# Editing a minibinder against a Sphingomonas DUF2384 protein

The target is a DUF2384 domain-containing protein from Sphingomonas.

Target sequence: MAPATGKPMAGKRFSRFKPAMPREEAARQGVIAGAAWSVFQDRDAVMAFLNTHRDDLGGRPLDIAIASDDGLRTVRDVLATLPV

Starting binder: QDDDEDDIDDIIEVVIVAVREVVERLRDSGINDIETIIEAVTLLVELLVERIIERSGDLSPEEKSEIARAVYHAAIEEFIELLQ

Here is the predicted structure of the unmutated complex.
Amino acid sequence: MAPATGKPMAGKRFSRFKPAMPREEAARQGVIAGAAWSVFQDRDAVMAFLNTHRDDLGGRPLDIAIASDDGLRTVRDVLATLPV
Amino acid sequence: QDDDEDDIDDIIEVVIVAVREVVERLRDSGINDIETIIEAVTLLVELLVERIIERSGDLSPEEKSEIARAVYHAAIEEFIELLQ
């Protein structure tokens, strides 16, 4: 029986057009996800914080935090000031 | 190593880094409840999948599913290793 053609063909794999995250960005994403979770302890609150644009940050907290060590520090400082 | 395996290996590496960081941050904050840690890792996985897909661009629905499965598989395996 012929299988469906849903599997990727060799010419459309992840090779040259699929940028993996830099390891530093992945590490910062883990750090900020953990820091946010430690503050909110609620999935919806964490997702809302990380993905909602903030004028004081100039972007979404997730994007700012993973872009640089300074960005990560800034977003962590914001988290430390939140009323919980 | 084949080009396809190198791409998947890159995804696996960034997932391992991020999962380790989120778990470490939760444990440092005194959060040791396994159900809570699972929720935090699941949230991280959703963020990673979304980020990797955004960076890749031109993906078919099947390619997006393949990435999601790879990320989830790597995250589950690293999480289980961290529990032991």

Every structure and effect on binding described here comes from computation, not experiment.

## Isoleucine 31 to valine

Problem: The binder's loop residue Ile31 touches the target's Ser38 and Gln41. Is shortening it to valine likely to harm binding?

Solution: Yes, it is predicted to be harmful, so the starting design remains the running best. Val31 makes no lasting contact, probably for lack of reach.

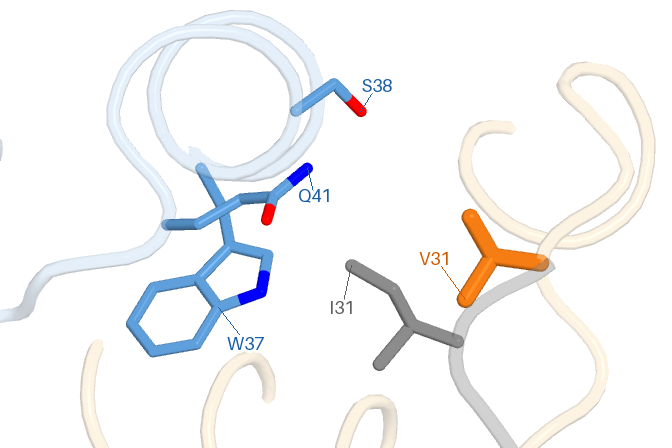
Isoleucine 31 (gray) to valine (orange), with target Trp37, Ser38 and Gln41 in blue. Each close-up shows one of several predicted models, with close polar atoms joined by dashes; the description keeps to bonds found in a majority of the models.

## Alanine 40 to glycine

Problem: Ala40, in binder helix 2, rests against the target's Trp37. Should the glycine variant be considered a downgrade?

Solution: No, it is a predicted upgrade and becomes the running best. Gly40 only grazes Trp37, but binder Thr36 gains a backbone hydrogen bond with that residue, and binder Leu44 reaches target Ala33. Removing a methyl group may let the helix settle closer.

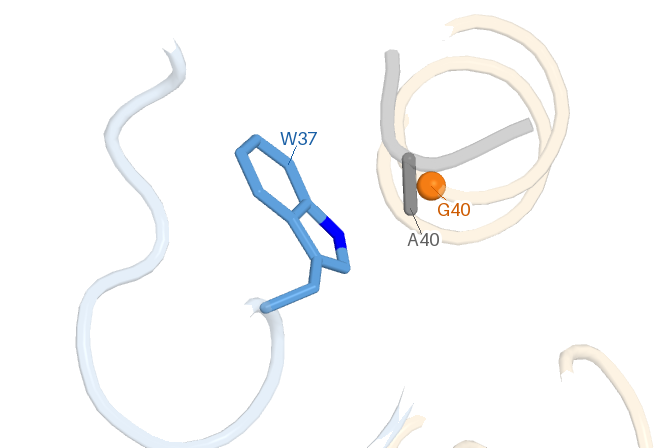
Alanine 40 to glycine, beside target Trp37.

## Valine 17 to tryptophan, glutamate 21 to phenylalanine

Problem: In binder helix 1, Val17 touches target Ala26 and Ala27, while Glu21 touches target Ala27, Gly30 and Val31. Would two aromatic replacements make binding worse or better?

Solution: Far worse, by prediction. No reliable binding arrangement emerges. The rings may be too bulky for such closely packed helices, though neither edit is tested alone.

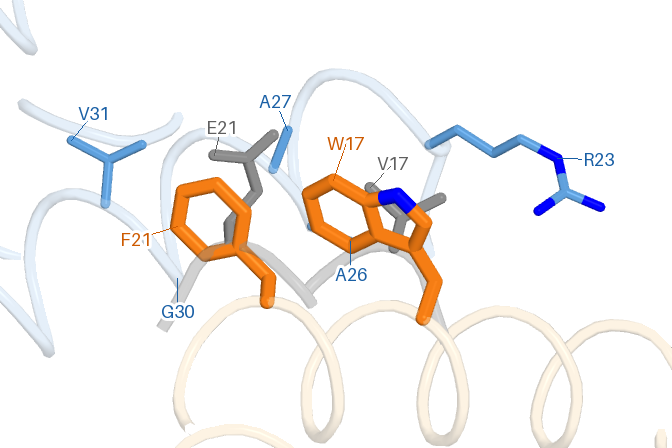
Valine 17 to tryptophan and glutamate 21 to phenylalanine, near target Ala26, Ala27, Gly30 and Val31.

## Glutamate 39 to lysine

Problem: Glu39, in binder helix 2, lies against target Trp37. Before anyone orders this variant, does reversing the charge hurt binding?

Solution: No, it is computed to be essentially neutral, and is not kept. Lys39 still touches Trp37, suggesting that the hydrocarbon stem matters more than the charge.

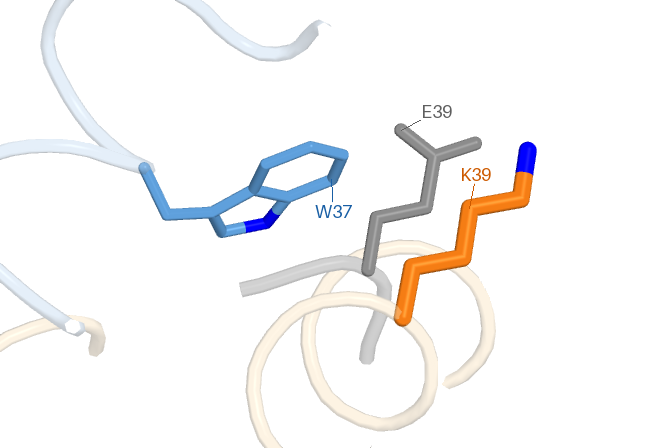
Glutamate 39 to lysine, beside target Trp37.

## Aspartate 7 to glutamine, threonine 36 to serine

Problem: Asp7, in binder helix 1, touches target Ser15; Thr36, in helix 2, touches and hydrogen-bonds to target Trp37. Are these edits likely to be harmful?

Solution: No, they are predicted to be neutral and are not kept. Gln7 shifts to target Phe14, while Ser36 trades packing for further hydrogen bonding to Trp37, possibly an even exchange.

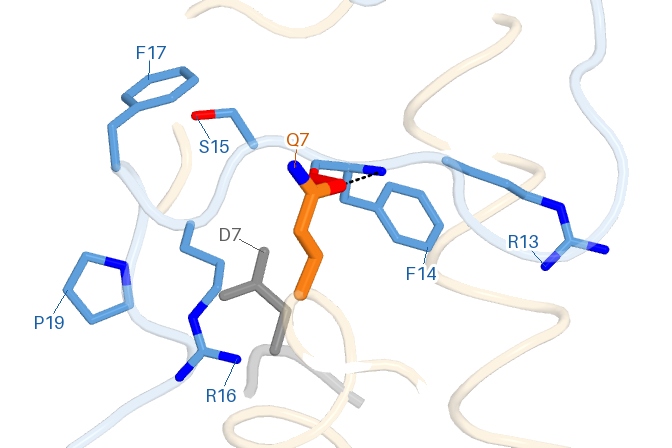
Aspartate 7 to glutamine, near target Phe14 and Ser15.

## Glutamate 63 to leucine

Problem: Glu63, in binder helix 3, only brushes target Phe14. Is the leucine variant a downgrade from the running best?

Solution: Yes, a large predicted downgrade. Leu63 has no stable target contact, and binder Leu44 loses target Ala33. These small changes do not explain so large a drop.

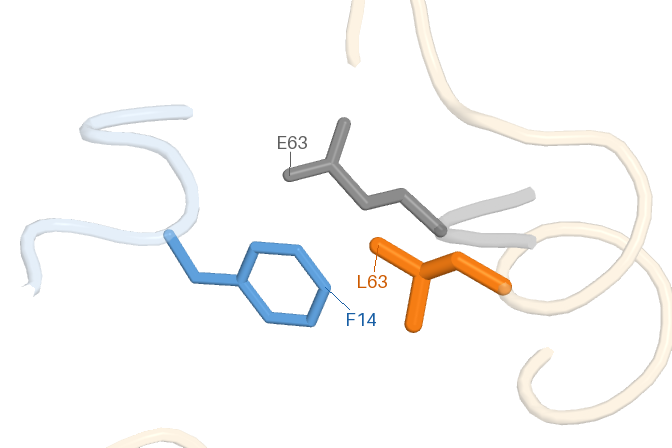
Glutamate 63 to leucine, near target Phe14.

## Glutamate 21 to aspartate

Problem: Binder Glu21 lies across target Ala27, Gly30 and Val31. Would a shorter acid make binding worse or better?

Solution: Much worse in the model, which finds no dependable placement. The charge is unchanged, so the loss may reflect aspartate's shorter reach or poorer fit to a helix.

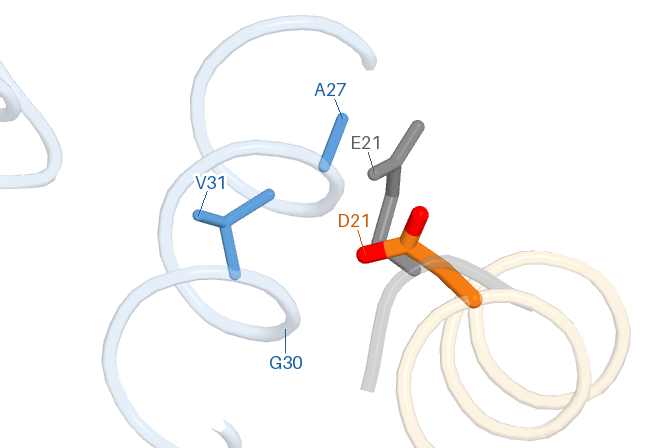
Glutamate 21 to aspartate, facing target Ala27, Gly30 and Val31.

## Glutamate 21 to arginine, leucine 48 to valine

Problem: Binder Glu21 covers that same patch, and Leu48, in helix 2, touches target Met21 and Gln29. Before ordering, should we expect these edits to hurt?

Solution: Yes, predicted binding suffers greatly. Arg21 keeps the old contacts, whereas Val48 loses Met21 and scarcely reaches Gln29. Lost packing is a plausible cause, but arginine could also contribute.

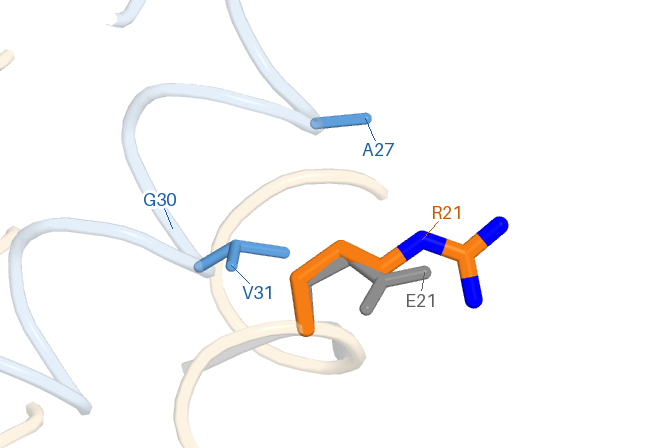
Glutamate 21 to arginine, facing target Ala27, Gly30 and Val31.

## Leucine 44 to tyrosine

Problem: Leu44, in binder helix 2, sits against target Gln29 and Ala33. Is tyrosine likely to be harmful?

Solution: Yes, the predicted harm is severe. The binder's placement becomes uncertain, perhaps because a long ring with a polar tip cannot fit leucine's space.

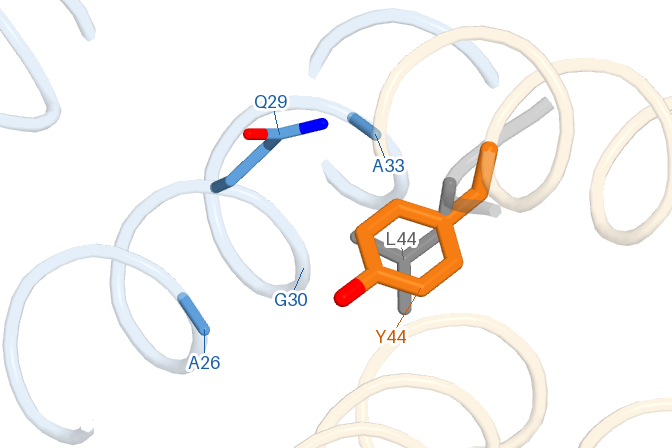
Leucine 44 to tyrosine, near target Gln29, Gly30 and Ala33.

## Alanine 18 to phenylalanine

Problem: Ala18, in binder helix 1, touches target Ala26. Should the phenylalanine variant count as a downgrade?

Solution: Yes, a steep computed downgrade. Phe18 reaches target Gln29, Gly30 and Ala33, but binder Val22 loses Ala33 and binder Leu44 loses Gln29. The ring seems to crowd out its neighbors.

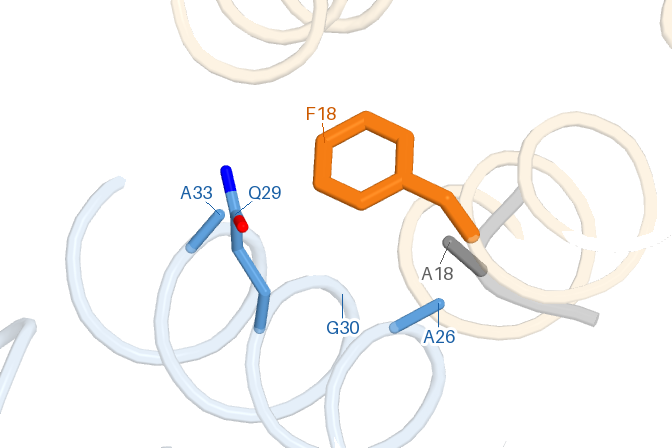
Alanine 18 to phenylalanine, near target Ala26, Gln29, Gly30 and Ala33.

## Isoleucine 31 to threonine, leucine 47 to phenylalanine

Problem: Binder Ile31 touches target Ser38. Leu47, in helix 2, touches target Met47 and Leu50 and has a backbone hydrogen bond with target Gln29. Would these edits worsen or improve binding?

Solution: They are predicted to worsen it sharply, leaving no convincing complex. A shorter residue 31 may lose contact, as valine does, and the ring may crowd the interface.

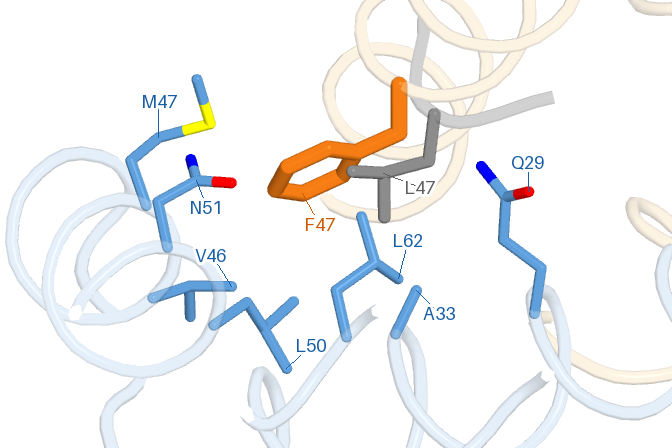
Leucine 47 to phenylalanine, near target Gln29, Met47 and Leu50.

## Arginine 55 to aspartate, glutamate 62 to leucine

Problem: Arg55, in binder helix 2, touches target Ala20 and forms a salt bridge with target Glu25. Glu62, in helix 3, has no lasting target contact. Before this variant is ordered, does it hurt binding?

Solution: Yes, modelled binding suffers badly, with no reliable arrangement. Aspartate may repel Glu25, although the edits' effects cannot be separated.

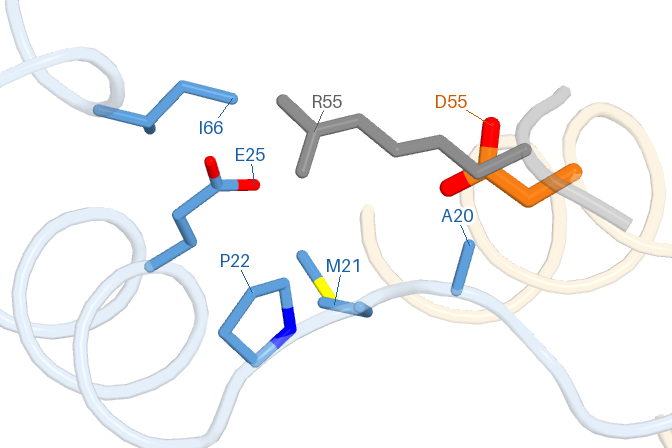
Arginine 55 to aspartate, near target Ala20 and Glu25.

## Isoleucine 67 to glycine

Problem: Ile67, in binder helix 3, has no stable target contact in the running best. Is glycine likely to be harmful?

Solution: Yes, it is predicted to be very harmful, and the binder's position becomes uncertain. Target contacts do not explain this; glycine may loosen the binder's own fold.

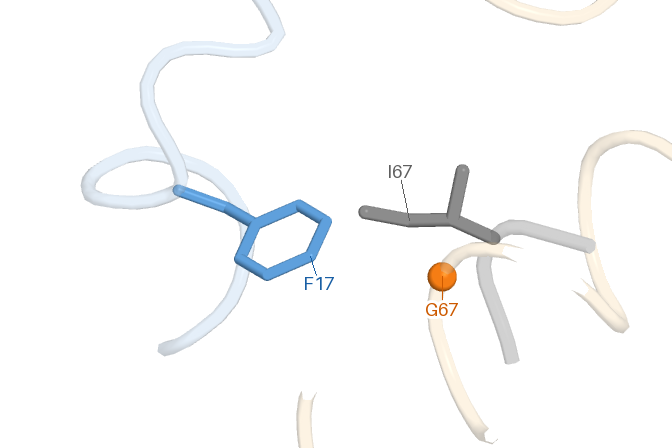
Isoleucine 67 to glycine, near target Phe17.

## Glutamate 13 to aspartate, serine 56 to lysine

Problem: Glu13, in binder helix 1, forms a salt bridge with target Arg23. Ser56, in helix 2, grazes target Phe17 and Lys18. Is this variant a downgrade?

Solution: No, it is a predicted upgrade, and both edits join the running best. Asp13 loses the salt bridge, Lys56 only brushes Lys18, and binder Arg55 regains target Met21. These contacts do not clearly explain the gain.

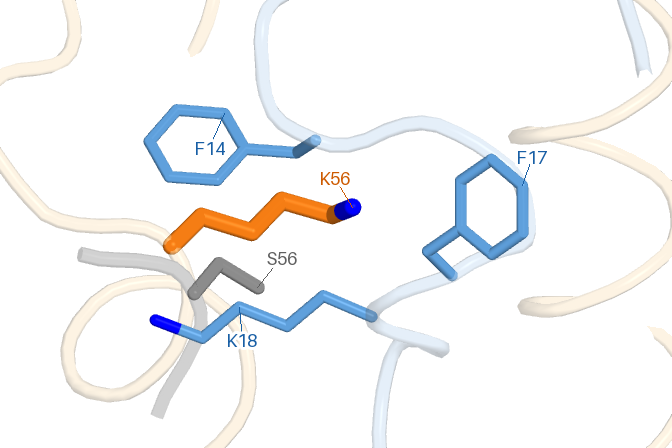
Serine 56 to lysine, near target Phe14, Phe17 and Lys18.

## Glutamate 39 to phenylalanine, leucine 43 to glutamate, arginine 55 to histidine

Problem: Along binder helix 2, Glu39 touches target Trp37; Leu43 touches target Trp37, Arg43 and Val46; and Arg55 touches target Met21 and pairs with Glu25. Would these edits make binding worse or better?

Solution: Far worse, by prediction, with no trustworthy complex. Burying a charge at position 43 and losing the salt bridge are both plausible causes.

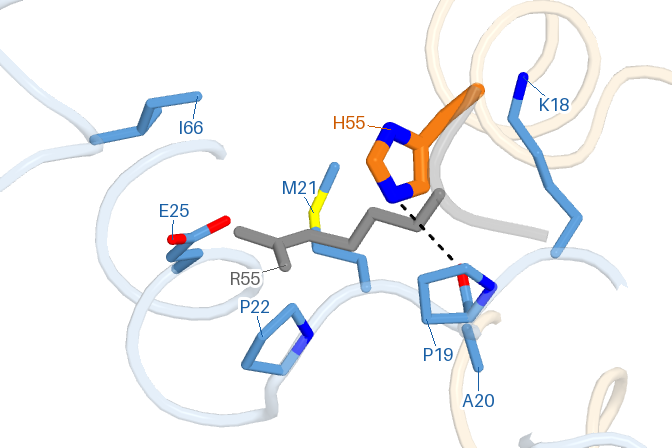
Arginine 55 to histidine, near target Met21 and Glu25.

## Valine 14 to leucine, valine 22 to alanine, isoleucine 37 to leucine

Problem: In binder helix 1, Val14 touches target Met21 and Ala26, and Val22 touches target Gly30 and Ala33. Ile37, in helix 2, lacks lasting target contacts. Before ordering, should we expect binding to suffer?

Solution: No, predicted binding improves, and all three edits enter the running best. Leu14 adds target Arg23, while Ala22 keeps only Gly30. Binder Leu44 and Glu46 gain target Gly30 and Arg43, respectively. The helices may nest better, but no single edit can be credited.

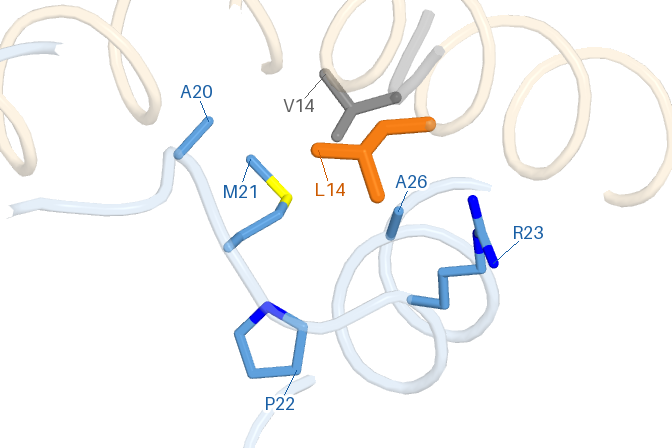
Valine 14 to leucine, near target Met21, Arg23 and Ala26.

## Serine 29 to asparagine, glutamate 39 to lysine, glutamate 50 to asparagine

Problem: Ser29, in binder helix 1, grazes target Ser38. In helix 2, Glu39 touches target Trp37, and Glu50 has no stable target contact. Are these edits likely to be harmful?

Solution: No, they are computed to be neutral and are not kept. Asn29 hydrogen-bonds to Ser38 and Lys39 retains Trp37, but binder Glu46 loses target Arg43, perhaps offsetting the new bond.

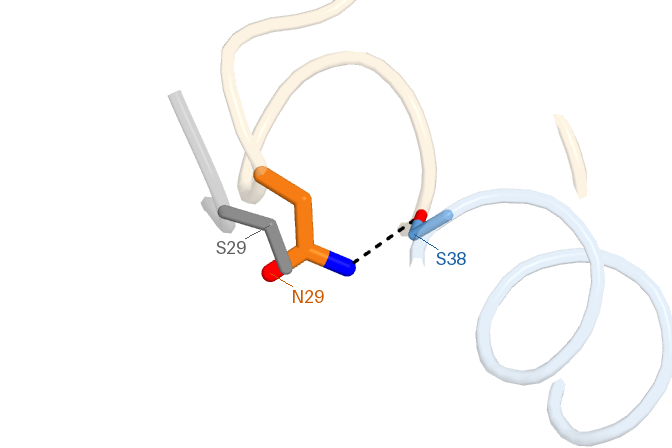
Serine 29 to asparagine, beside target Ser38.

## The overall best design

The overall best is predicted to bind far better than the start. It carries glutamate 13 to aspartate, valine 14 to leucine, valine 22 to alanine, isoleucine 37 to leucine, alanine 40 to glycine and serine 56 to lysine.

Final binder: QDDDEDDIDDIIDLVIVAVREAVERLRDSGINDIETLIEGVTLLVELLVERIIERKGDLSPEEKSEIARAVYHAAIEEFIELLQ

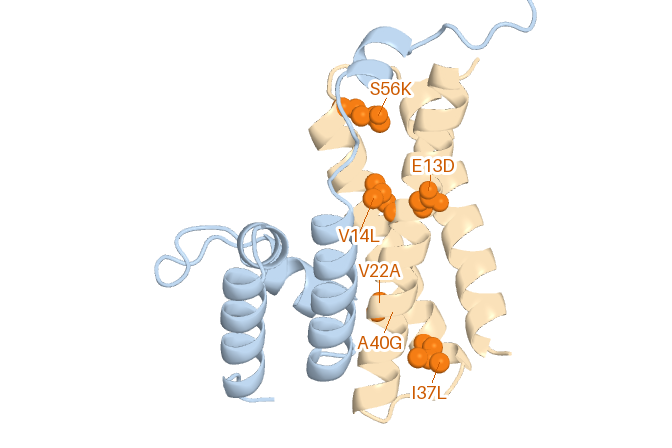
The final complex, with the target pale blue, the binder pale orange and changed side chains as orange spheres.

## What this target wants

The predictions favor close packing against the target helix spanning Ala26 to Trp37. That suits small binder residues at 18, 22 and 40, leucine at 14, 44 and 48, and glutamate at 21. Binder Leu43 and Leu47 cover the hydrophobic patch around target Met47, Thr36 hydrogen-bonds to target Trp37, and Ile31 reaches target Ser38. Binder Glu46, Arg51 and Arg55 form salt bridges with target Arg43, Asp63 and Glu25, respectively, while position 39 accepts glutamate or lysine.

The predictions disfavor aromatic rings at binder positions 18 and 44, shorter side chains at 21 and 31, and, despite little target contact, leucine at 63 or glycine at 67. Rings at 17, 21 and 47, acids at 43 and 55, and valine at 48 also look risky, though that evidence comes only from combined edits.